Mutating a nanobody against a GIY-YIG domain-containing protein

The target is a GIY-YIG domain-containing protein from Pseudomonadota.

Target sequence: MRERTPCVYILASRPRGTLYIGVTSDLPGRLYQHRNGVTAGFVARYNVQRLVYFETCEAMDGAIAREKQLKRWHREWKLNLIERANPEWNDLASGLGIAEPLSPGD

Starting nanobody, numbered sequentially rather than by an antibody scheme: QVQLVESGGGLVQSGDSLRLSCTASGRILLFPKLGWYRQAPGKRRELVADIFNGGSTNYADSVKGRFTISRDNTKDTVYLQMNSLKPEDTAVYYCNASRGLGSRDYWGKGTQVTVSS

Modelled complex:
């Protein structure tokens, strides 16, 4: 059973690659959707799937405000934020207990 | 609401080791940062060590090389291994779970560590 926790998160195509900033109340479920092609738009178009950063918030209003703030930042400031917490650009999804998508060759 | 419960504190001699544990009532994997702080009598609470969900760790200069922070997401527990303890390490040690900007942190009640000469 997953808890509903407001989060702002950053996906990357690769270390220091294309970034996507999103907000959700269900980060594990949202990541599953991104990785299995359920969500349309920027993530699907640019194949931006690696979870490289997230913050939890007490309320959705706070998460949305943080998302807007981060979207206004210079790219280098976003890269520094990520690298302070995650210098090797690890995919944090496995730490959240999210199974990797199956390979298409099945 | 998440509750944090510290254990492993006690009275030890200079040079001894202790391992503090902090068990959460909720999933610690959902916190971007976990940490240990300490407060000695008459002093401000200070960061001892923290660990980010991406693996980055930070240590106070006074404990570098002696203390190690780690986390076990399957047991919802964060640890502080304290080696080569000194009387100066005497304090109440608090577990902390940080969230995003503008959100209240969760704090444990603390565990006393006393290091005698």
């Amino acid at each position: 059973m997953r808890e509903r926790t407001p989060c702002v998160y950053i996906l990357a195509s690769r270390p220091r690659g294309t970034l996507y900033i999103g907000v959700t109340s269900d980060l594990p479920g949202r990541l599953y959707q991104h990785r299995n092609g359920v969500t349309a738009g920027f993530v699907a178009r640019y194949n931006v799937q690696r979870l490289v950063y997230f913050e939890t918030c007490e309320a959705m209003d706070g998460a949305i405000a943080r998302e807007k703030q981060l979207k206004r930042w210079h790219r280098e400031w976003k890269l520094n934020l990520i690298e302070r917490a995650n210098p090797e650009w690890n995919d944090l999804a496995s730490g959240l207990g999210i199974a990797e998508p199956l390979s298409p060759g099945d | 609401q998440v509750q944090l419960v510290e254990s492993g504190g006690g009275l030890v001699q200079s040079g001894d080791s202790l391992r503090l544990s902090c068990t959460a009532s909720g999933r610690i994997l959902l916190f971007p940062k976990l940490g240990w702080y300490r407060q000695a009598p008459g002093k401000r609470r200070e960061l001892v060590a923290d660990i980010f969900n991406g693996g980055s760790t930070n240590y106070a200069d006074s404990v570098k090389g002696r203390f190690t922070i780690s986390r076990d997401n399957t047991k919802d527990t964060v640890y502080l291994q304290m080696n080569s303890l000194k009387p100066e390490d005497t304090a109440v040690y608090y577990c902390n779970a940080s969230r995003g900007l503008g959100s209240r942190d969760y704090w444990g009640k603390g565990t006393q560590v006393t290091v005698s000469s």

All structures and effects on binding described here are computed predictions, not experimental measurements.

The first variant has lysine in place of Arg99 in the nanobody's CDR3, and it underperforms in silico against the starting design, which remains the reference. Arg99 lies against the target's Thr56 and Glu58 and forms a salt bridge with the latter. With lysine, the complex cannot be modelled with confidence. The positive charge is unchanged, so arginine's reach or its broad hydrogen-bonding tip may be what matters.

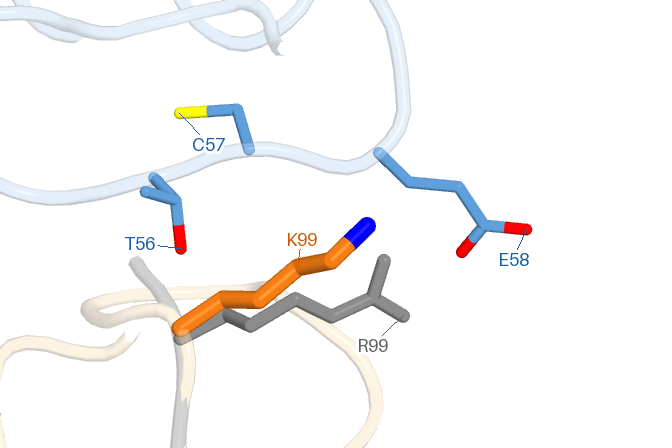
Lysine (orange) in place of Arg99 (gray), laid onto the reference pose, with target residues Thr56, Cys57 and Glu58 (blue). Dashes in these pictures mark polar contacts in a single prediction; the text counts only contacts that most of the models share.

With valine in place of Phe52 in CDR2, predicted affinity decreases. The phenylalanine rests on Ala85 in a target helix, while the variant has no dependable docking position. Valine is also hydrophobic, but probably too short to cover that surface. Phe52 stays.

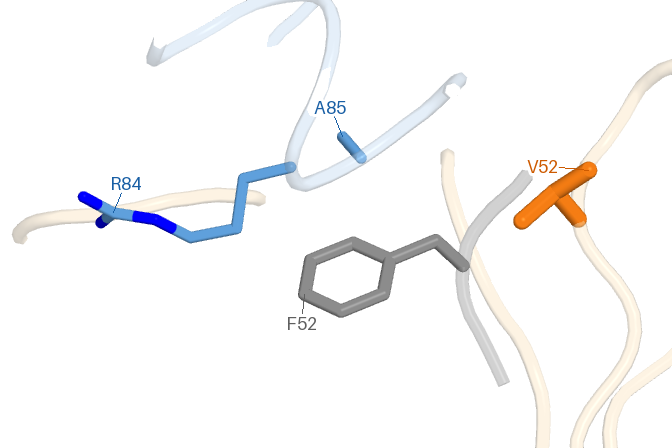
Valine in place of Phe52, near target Arg84 and Ala85.

Tyrosine in place of Arg104 in CDR3 makes a poorer predicted binder. Arg104 only grazes the target's Glu58, yet without it the placement of the nanobody becomes uncertain. So light a contact explains little, although losing a positive charge near a glutamate could contribute. The reference is unchanged.

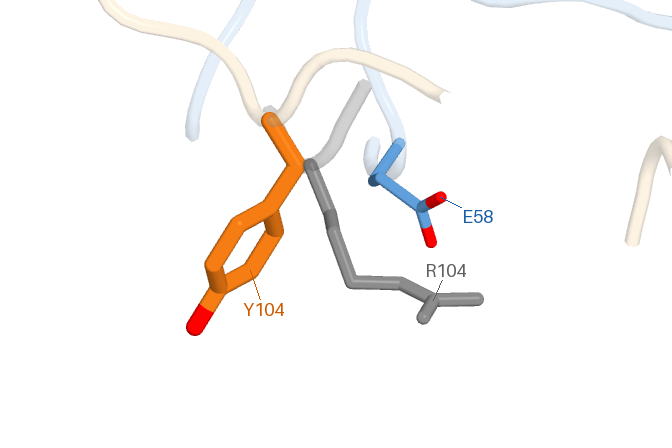
Tyrosine in place of Arg104, near target Glu58.

Glutamine in place of Pro32 in CDR1 outperforms the reference in silico. Proline only brushes the target strand from Phe54 to Thr56, whereas glutamine hydrogen-bonds to the target's Tyr53 and to the backbone of its Phe54. CDR3 adjusts too: Arg99 gains a hydrogen bond to target Thr56 but loses its contact and salt bridge with Glu58, and Gly100 loses its backbone bond to Thr56. The benefit may come from the new bonds or from relieving proline's constraint on the loop. This variant becomes the reference.

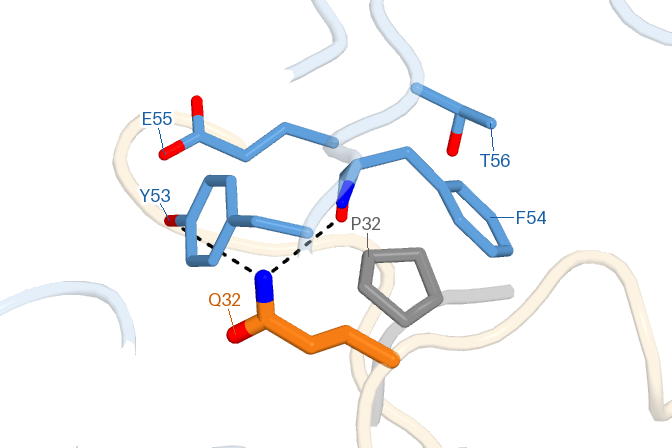
Glutamine in place of Pro32, with target Tyr53, Phe54, Glu55 and Thr56.

The next variant combines alanine in place of Gly54 in CDR2 with tyrosine in place of Arg99, and computed binding goes down. In the reference, the Gly54 backbone hydrogen-bonds to target Asn90, and Arg99 both touches and hydrogen-bonds to target Thr56. No reliable arrangement emerges for the variant, so the two effects cannot be separated. Neither mutation is kept.

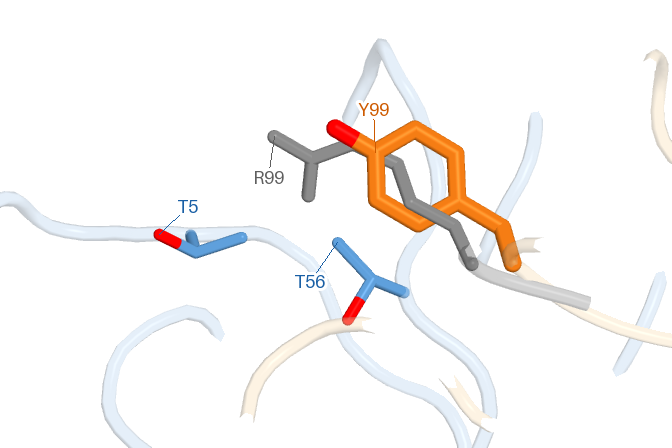
Tyrosine in place of Arg99, near target Thr5 and Thr56.

Asparagine in place of Arg99, on its own, is computed to be strongly unfavorable, and the model no longer settles on a binding mode. Asparagine can form hydrogen bonds, but it is neutral and much shorter, and it probably cannot lie along target Thr56 as arginine does. Arg99 is retained.

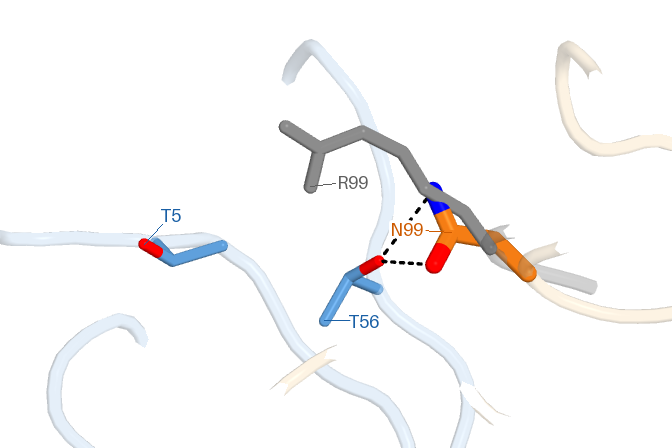
Asparagine in place of Arg99, near target Thr5 and Thr56.

With valine in place of Gln32 and asparagine in place of Ser56 in CDR2, predicted affinity increases. Valine trades the glutamine's hydrogen bonds for packing against target Tyr53. Where Ser56 only leans on target Pro87, Asn56 also contacts Ala85 and hydrogen-bonds to the backbone of Arg84 and, through its own backbone, to that of Ala85.

The rest of CDR2 resettles. Phe52 reaches target Arg84, Asn53 swaps packing on target Phe54 for a bond to its backbone, and Gly54 switches its backbone bond from target Asn90 to Ala85. A closer fit at the end of the target helix is a plausible cause, though neither mutation is isolated. Both enter the reference.

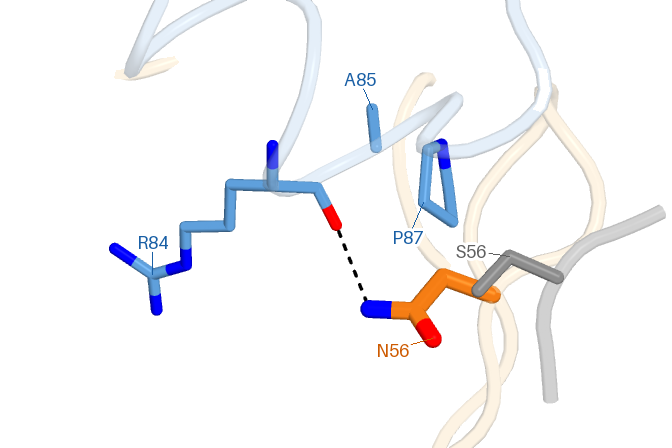
Asparagine in place of Ser56, with target Arg84, Ala85 and Pro87.

Tyrosine in place of Leu29 in CDR1, together with tyrosine in place of Gly54, gives a much poorer predicted binder. Leu29 sits loosely by the target's Phe54, Gly95 and Leu96, while Gly54 is close enough to target Ala85 for their backbones to bond. The variant cannot be placed reliably. Crowding at position 54 is a reasonable guess, but either ring could be responsible, and both are discarded.

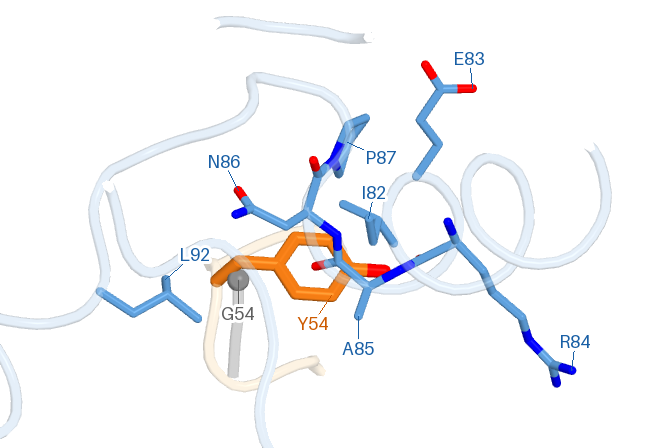
Tyrosine in place of Gly54, laid onto the reference pose, near target Ala85, Asn86, Pro87 and Leu92.

Computed binding goes down sharply with glutamine in place of Phe52. The phenylalanine covers the target's Arg84 and Ala85, and without it there is no convincing model of the complex. Taken with the valine result, this suggests that the patch suits a broad aromatic face better than a short or flexible side chain. The reference stands.

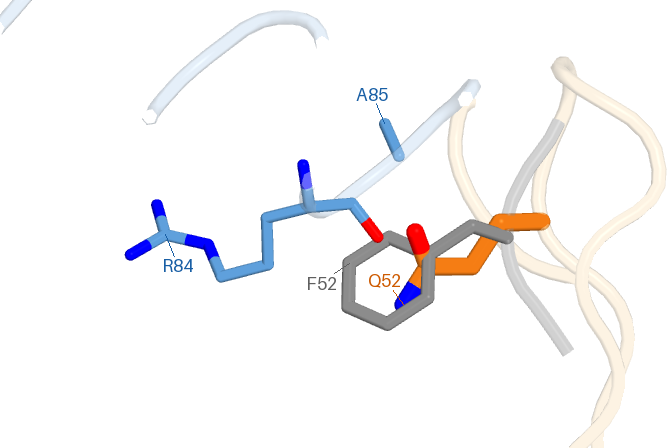
Glutamine in place of Phe52, near target Arg84 and Ala85.

A variant with tyrosine in place of Phe52 and aspartate in place of Gly102 in CDR3 is a better predicted binder. Tyrosine preserves the ring's packing on target Arg84 and Ala85. Gly102 has no lasting contact, but aspartate meets the target's helical Arg66 and forms a salt bridge with it, while the neighboring Leu101 gains packing on target Leu81 and Arg84. The charge pair is an appealing explanation, although the two mutations are only tested together. This is the new reference.

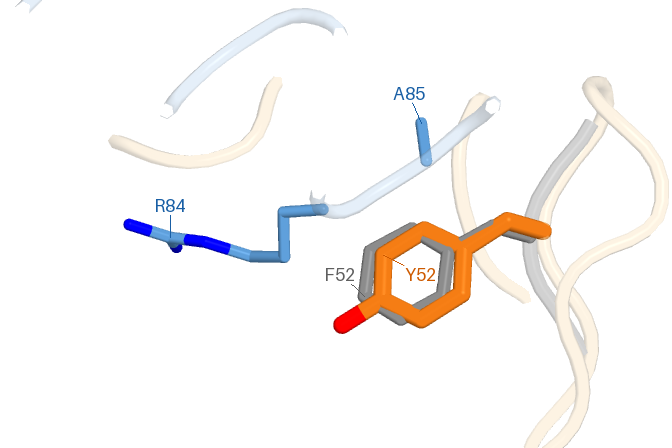
Tyrosine in place of Phe52, with target Arg84 and Ala85.

Leucine in place of Gly54 underperforms by a wide margin in silico. The glycine backbone bonds to target Asn90 in the current reference, and the leucine variant has no well-defined docking position. A bulky side chain probably holds CDR2 away from this target loop. The mutation is dropped.

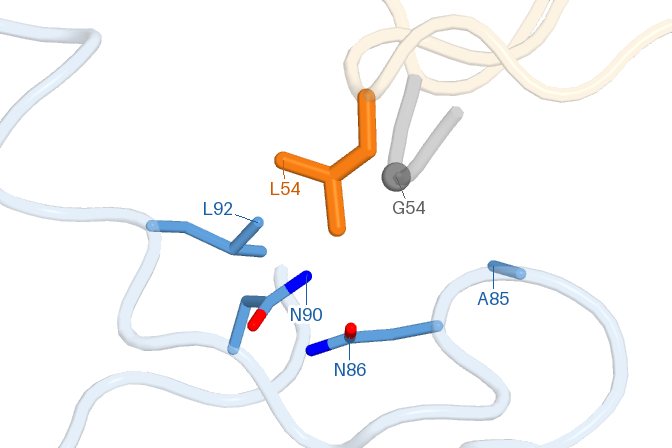
Leucine in place of Gly54, near target Ala85, Asn86, Asn90 and Leu92.

With valine in place of Arg99 and valine in place of Leu101, predicted affinity decreases steeply. Val99 keeps the backbone-to-backbone bond with target Thr56, but loses arginine's other hydrogen bonds to Thr56 and the Cys57 backbone, and its packing on Thr56 and Glu58. Val101 only skims the target's Leu81 and Arg84, where leucine sits firmly.

Elsewhere, Leu30 leaves target Thr5, Tyr106 loses its hydrogen bond to target Glu58, and Val32 shifts from target Tyr53 to Glu55. Both valines appear too short for their sites, though their shares of the loss are unknown. Neither is carried forward.

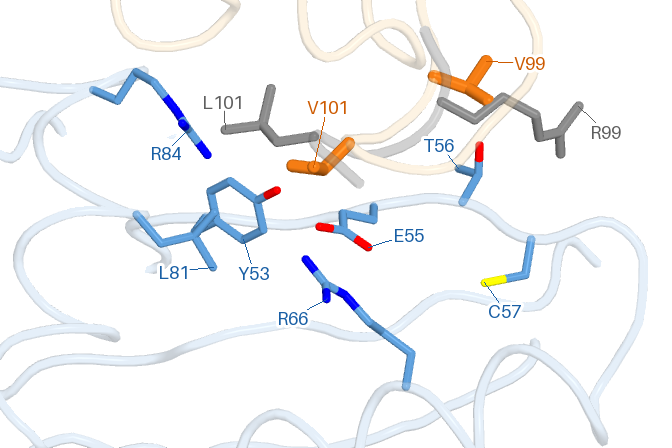
Valines in place of Arg99 and Leu101, with target Tyr53, Thr56, Cys57, Arg66, Leu81 and Arg84.

The pairing of asparagine in place of Tyr52 with alanine in place of Gly55 in CDR2 is computed to be highly unfavorable. Tyr52 lies over target Arg84 and Ala85, while Gly55 has only glancing contact with Ala85. The variant's position on the target is unresolved. The result fits the earlier losses of the ring at 52, but alanine might also strain the loop. The reference keeps both residues.

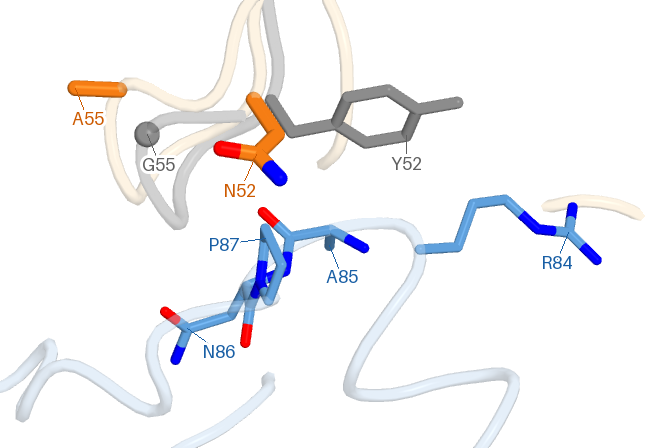
Asparagine in place of Tyr52 and alanine in place of Gly55, laid onto the reference pose, near target Arg84, Ala85, Asn86 and Pro87.

Isoleucine in place of Asn56 is a poorer predicted binder. It still rests on target Pro87, but the hydrogen bonds to the backbone of Arg84 and Ala85 disappear. Asn53 and Arg99 also lose their bonds to the target backbone at Phe54 and Cys57, respectively. New packing of Leu101 on target Tyr53 and a salt bridge from Asp102 to target Arg84 apparently do not compensate. The exposed backbone at the helix end seems to suit a polar neighbor, and Asn56 stays.

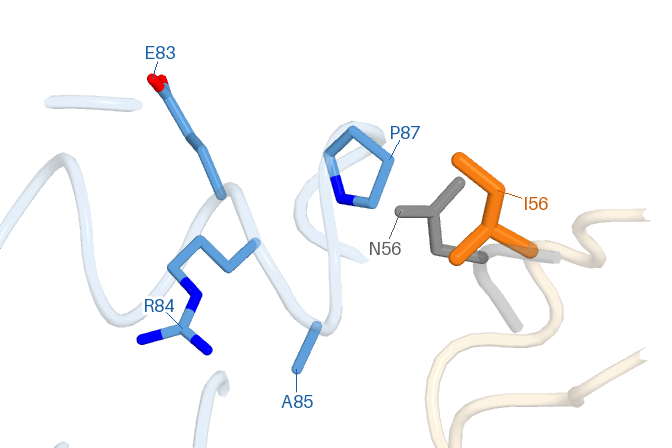
Isoleucine in place of Asn56, with target Glu83, Arg84, Ala85 and Pro87.

With serine in place of Gly54 and lysine in place of Ser98 in CDR3, computed binding goes up. Serine retains the backbone bond to target Asn90, adds a hydrogen bond to the Ala85 backbone and nestles against Asn86. Position 98 makes no consistent target contact before or after. Leu101 gains packing on target Tyr53 and Ala85, plus a backbone bond to Tyr53. In exchange, Val32 leaves Tyr53, and Asn53 and Asn56 lose their bonds to the target backbone at Phe54 and Arg84, respectively.

Serine seems small enough to fit and polar enough to be useful, but an indirect effect of Lys98 on CDR3 cannot be excluded. The reference takes both mutations.

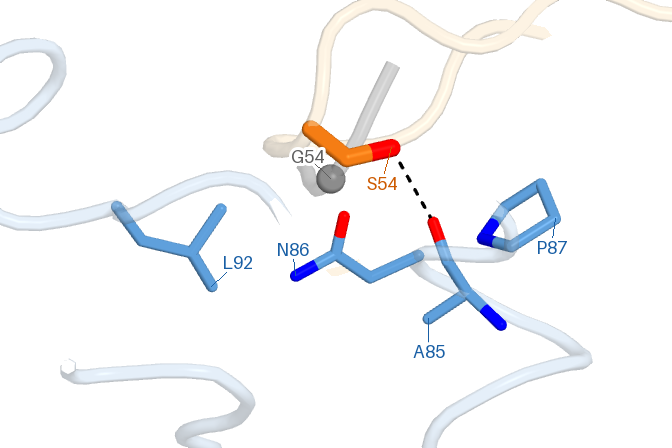
Serine in place of Gly54, with target Ala85, Asn86, Pro87 and Leu92.

Phenylalanine in place of Leu29, combined with serine in place of Gly100 in CDR3, greatly underperforms in silico. Both residues actually gain contacts over the faint ones they replace: Phe29 presses on target Phe54 and Leu96, and Ser100 touches and hydrogen-bonds to target Glu55. However, Arg99 loses its packing on target Glu58, and Leu101 loses both packing and its backbone bond at target Tyr53. A side chain at 100 may displace its neighbors, though Phe29 could also play a part. The variant is set aside.

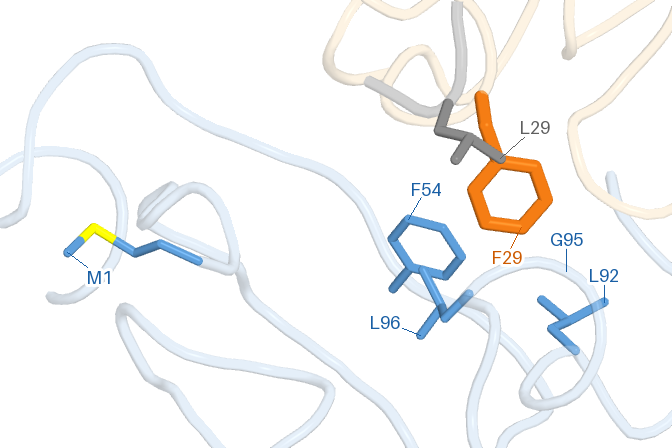
Phenylalanine in place of Leu29, with target Met1, Phe54, Leu92, Gly95 and Leu96.

Predicted affinity decreases substantially with glutamate in place of Leu30 in CDR1 and arginine in place of Gly100. Glu30 preserves leucine's packing on target Thr5 and Thr56 and its backbone bond to Thr56, and adds a salt bridge to target Arg2. Arg100 lies against target Glu55 but brings its positive charge close to target Arg66. Arg99 loses its packing and backbone bond at Thr56, and Leu101 loses its backbone bond to Tyr53. Repulsion and a disturbed CDR3 may outweigh the new salt bridge, although neither mutation is tested alone. The reference does not change.

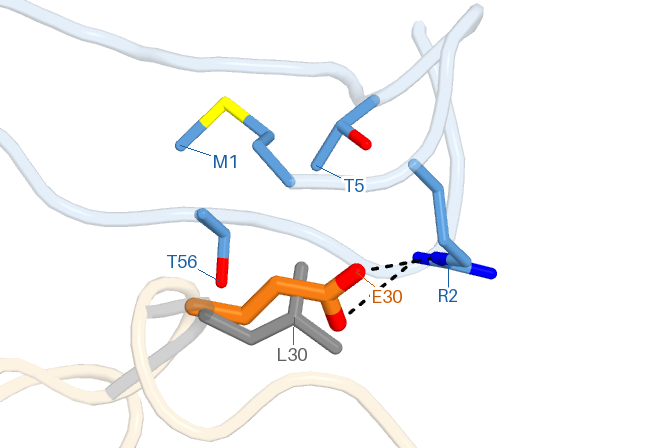
Glutamate in place of Leu30, with target Met1, Arg2, Thr5 and Thr56.

Arginine in place of Asn56 with phenylalanine in place of Leu101 is computed to be unfavorable. Arg56 keeps the contact with target Pro87 and bonds to the Arg84 backbone. Phe101 covers the same target residues as leucine, namely Tyr53, Leu81, Arg84 and Ala85, but lacks the backbone bond to Tyr53. Val32 and Asn53 gain packing on target Tyr53 and Phe54, respectively, while Ser54 loses its bond to target Asn90 and Asp102 its salt bridge to target Arg84. The larger side chains seem to gain packing at the expense of polar contacts, and neither is adopted.

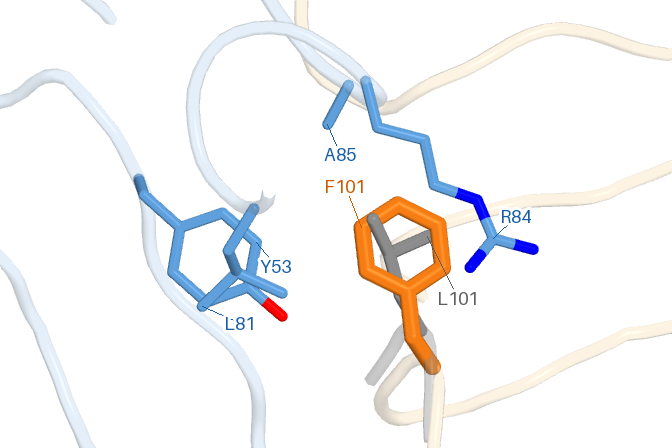
Phenylalanine in place of Leu101, with target Tyr53, Leu81, Arg84 and Ala85.

The best design overall is therefore the reference carrying Val32, Tyr52, Ser54, Asn56, Lys98 and Asp102. It is a far better predicted binder than the starting nanobody, and its interface is modelled with confidence.

Final sequence: QVQLVESGGGLVQSGDSLRLSCTASGRILLFVKLGWYRQAPGKRRELVADIYNSGNTNYADSVKGRFTISRDNTKDTVYLQMNSLKPEDTAVYYCNAKRGLDSRDYWGKGTQVTVSS

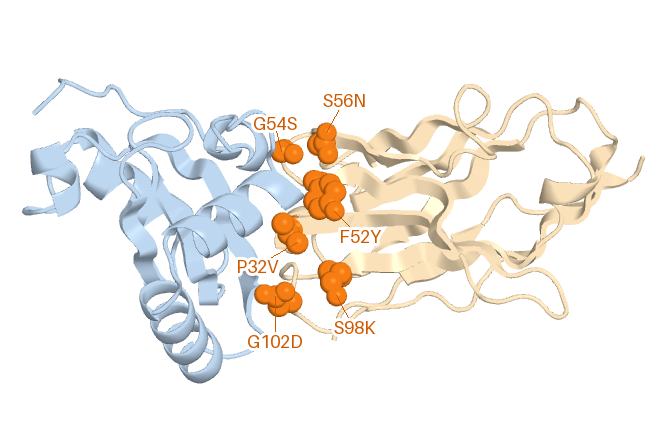
The whole final complex, with the target in pale blue, the nanobody in pale orange and the side chains that differ from the start as orange spheres.

Along the target strand from Tyr53 to Cys57, the predictions favor backbone hydrogen bonds backed by well-fitted side chains. The nanobody's Leu30 and Arg99 both bond to and pack against target Thr56, and Leu101 bonds to target Tyr53 while filling the space toward Leu81, Arg84 and Ala85. Charge pairs flank this core, with Asp102 facing the target's Arg66 and Arg84, and Arg104 facing its Glu58, which also hydrogen-bonds to Tyr106. Around target Ala85 to Asn90, the predictions favor an aromatic ring at nanobody position 52, a small residue such as serine at 54 and a compact polar one such as asparagine at 56. At 32, glutamine is favored over proline, and valine serves alongside Asn56.

The predictions disfavor replacing Arg99, even with lysine, as well as swapping Arg104 for tyrosine, removing the ring at 52, adding bulk at 54 and putting isoleucine at 56. On the weaker evidence of paired mutations, they also favor keeping Leu29, Gly100 and Leu101, keeping positive charge away from target Arg66, and avoiding new contacts that cost CDR3 its backbone bonds to the strand.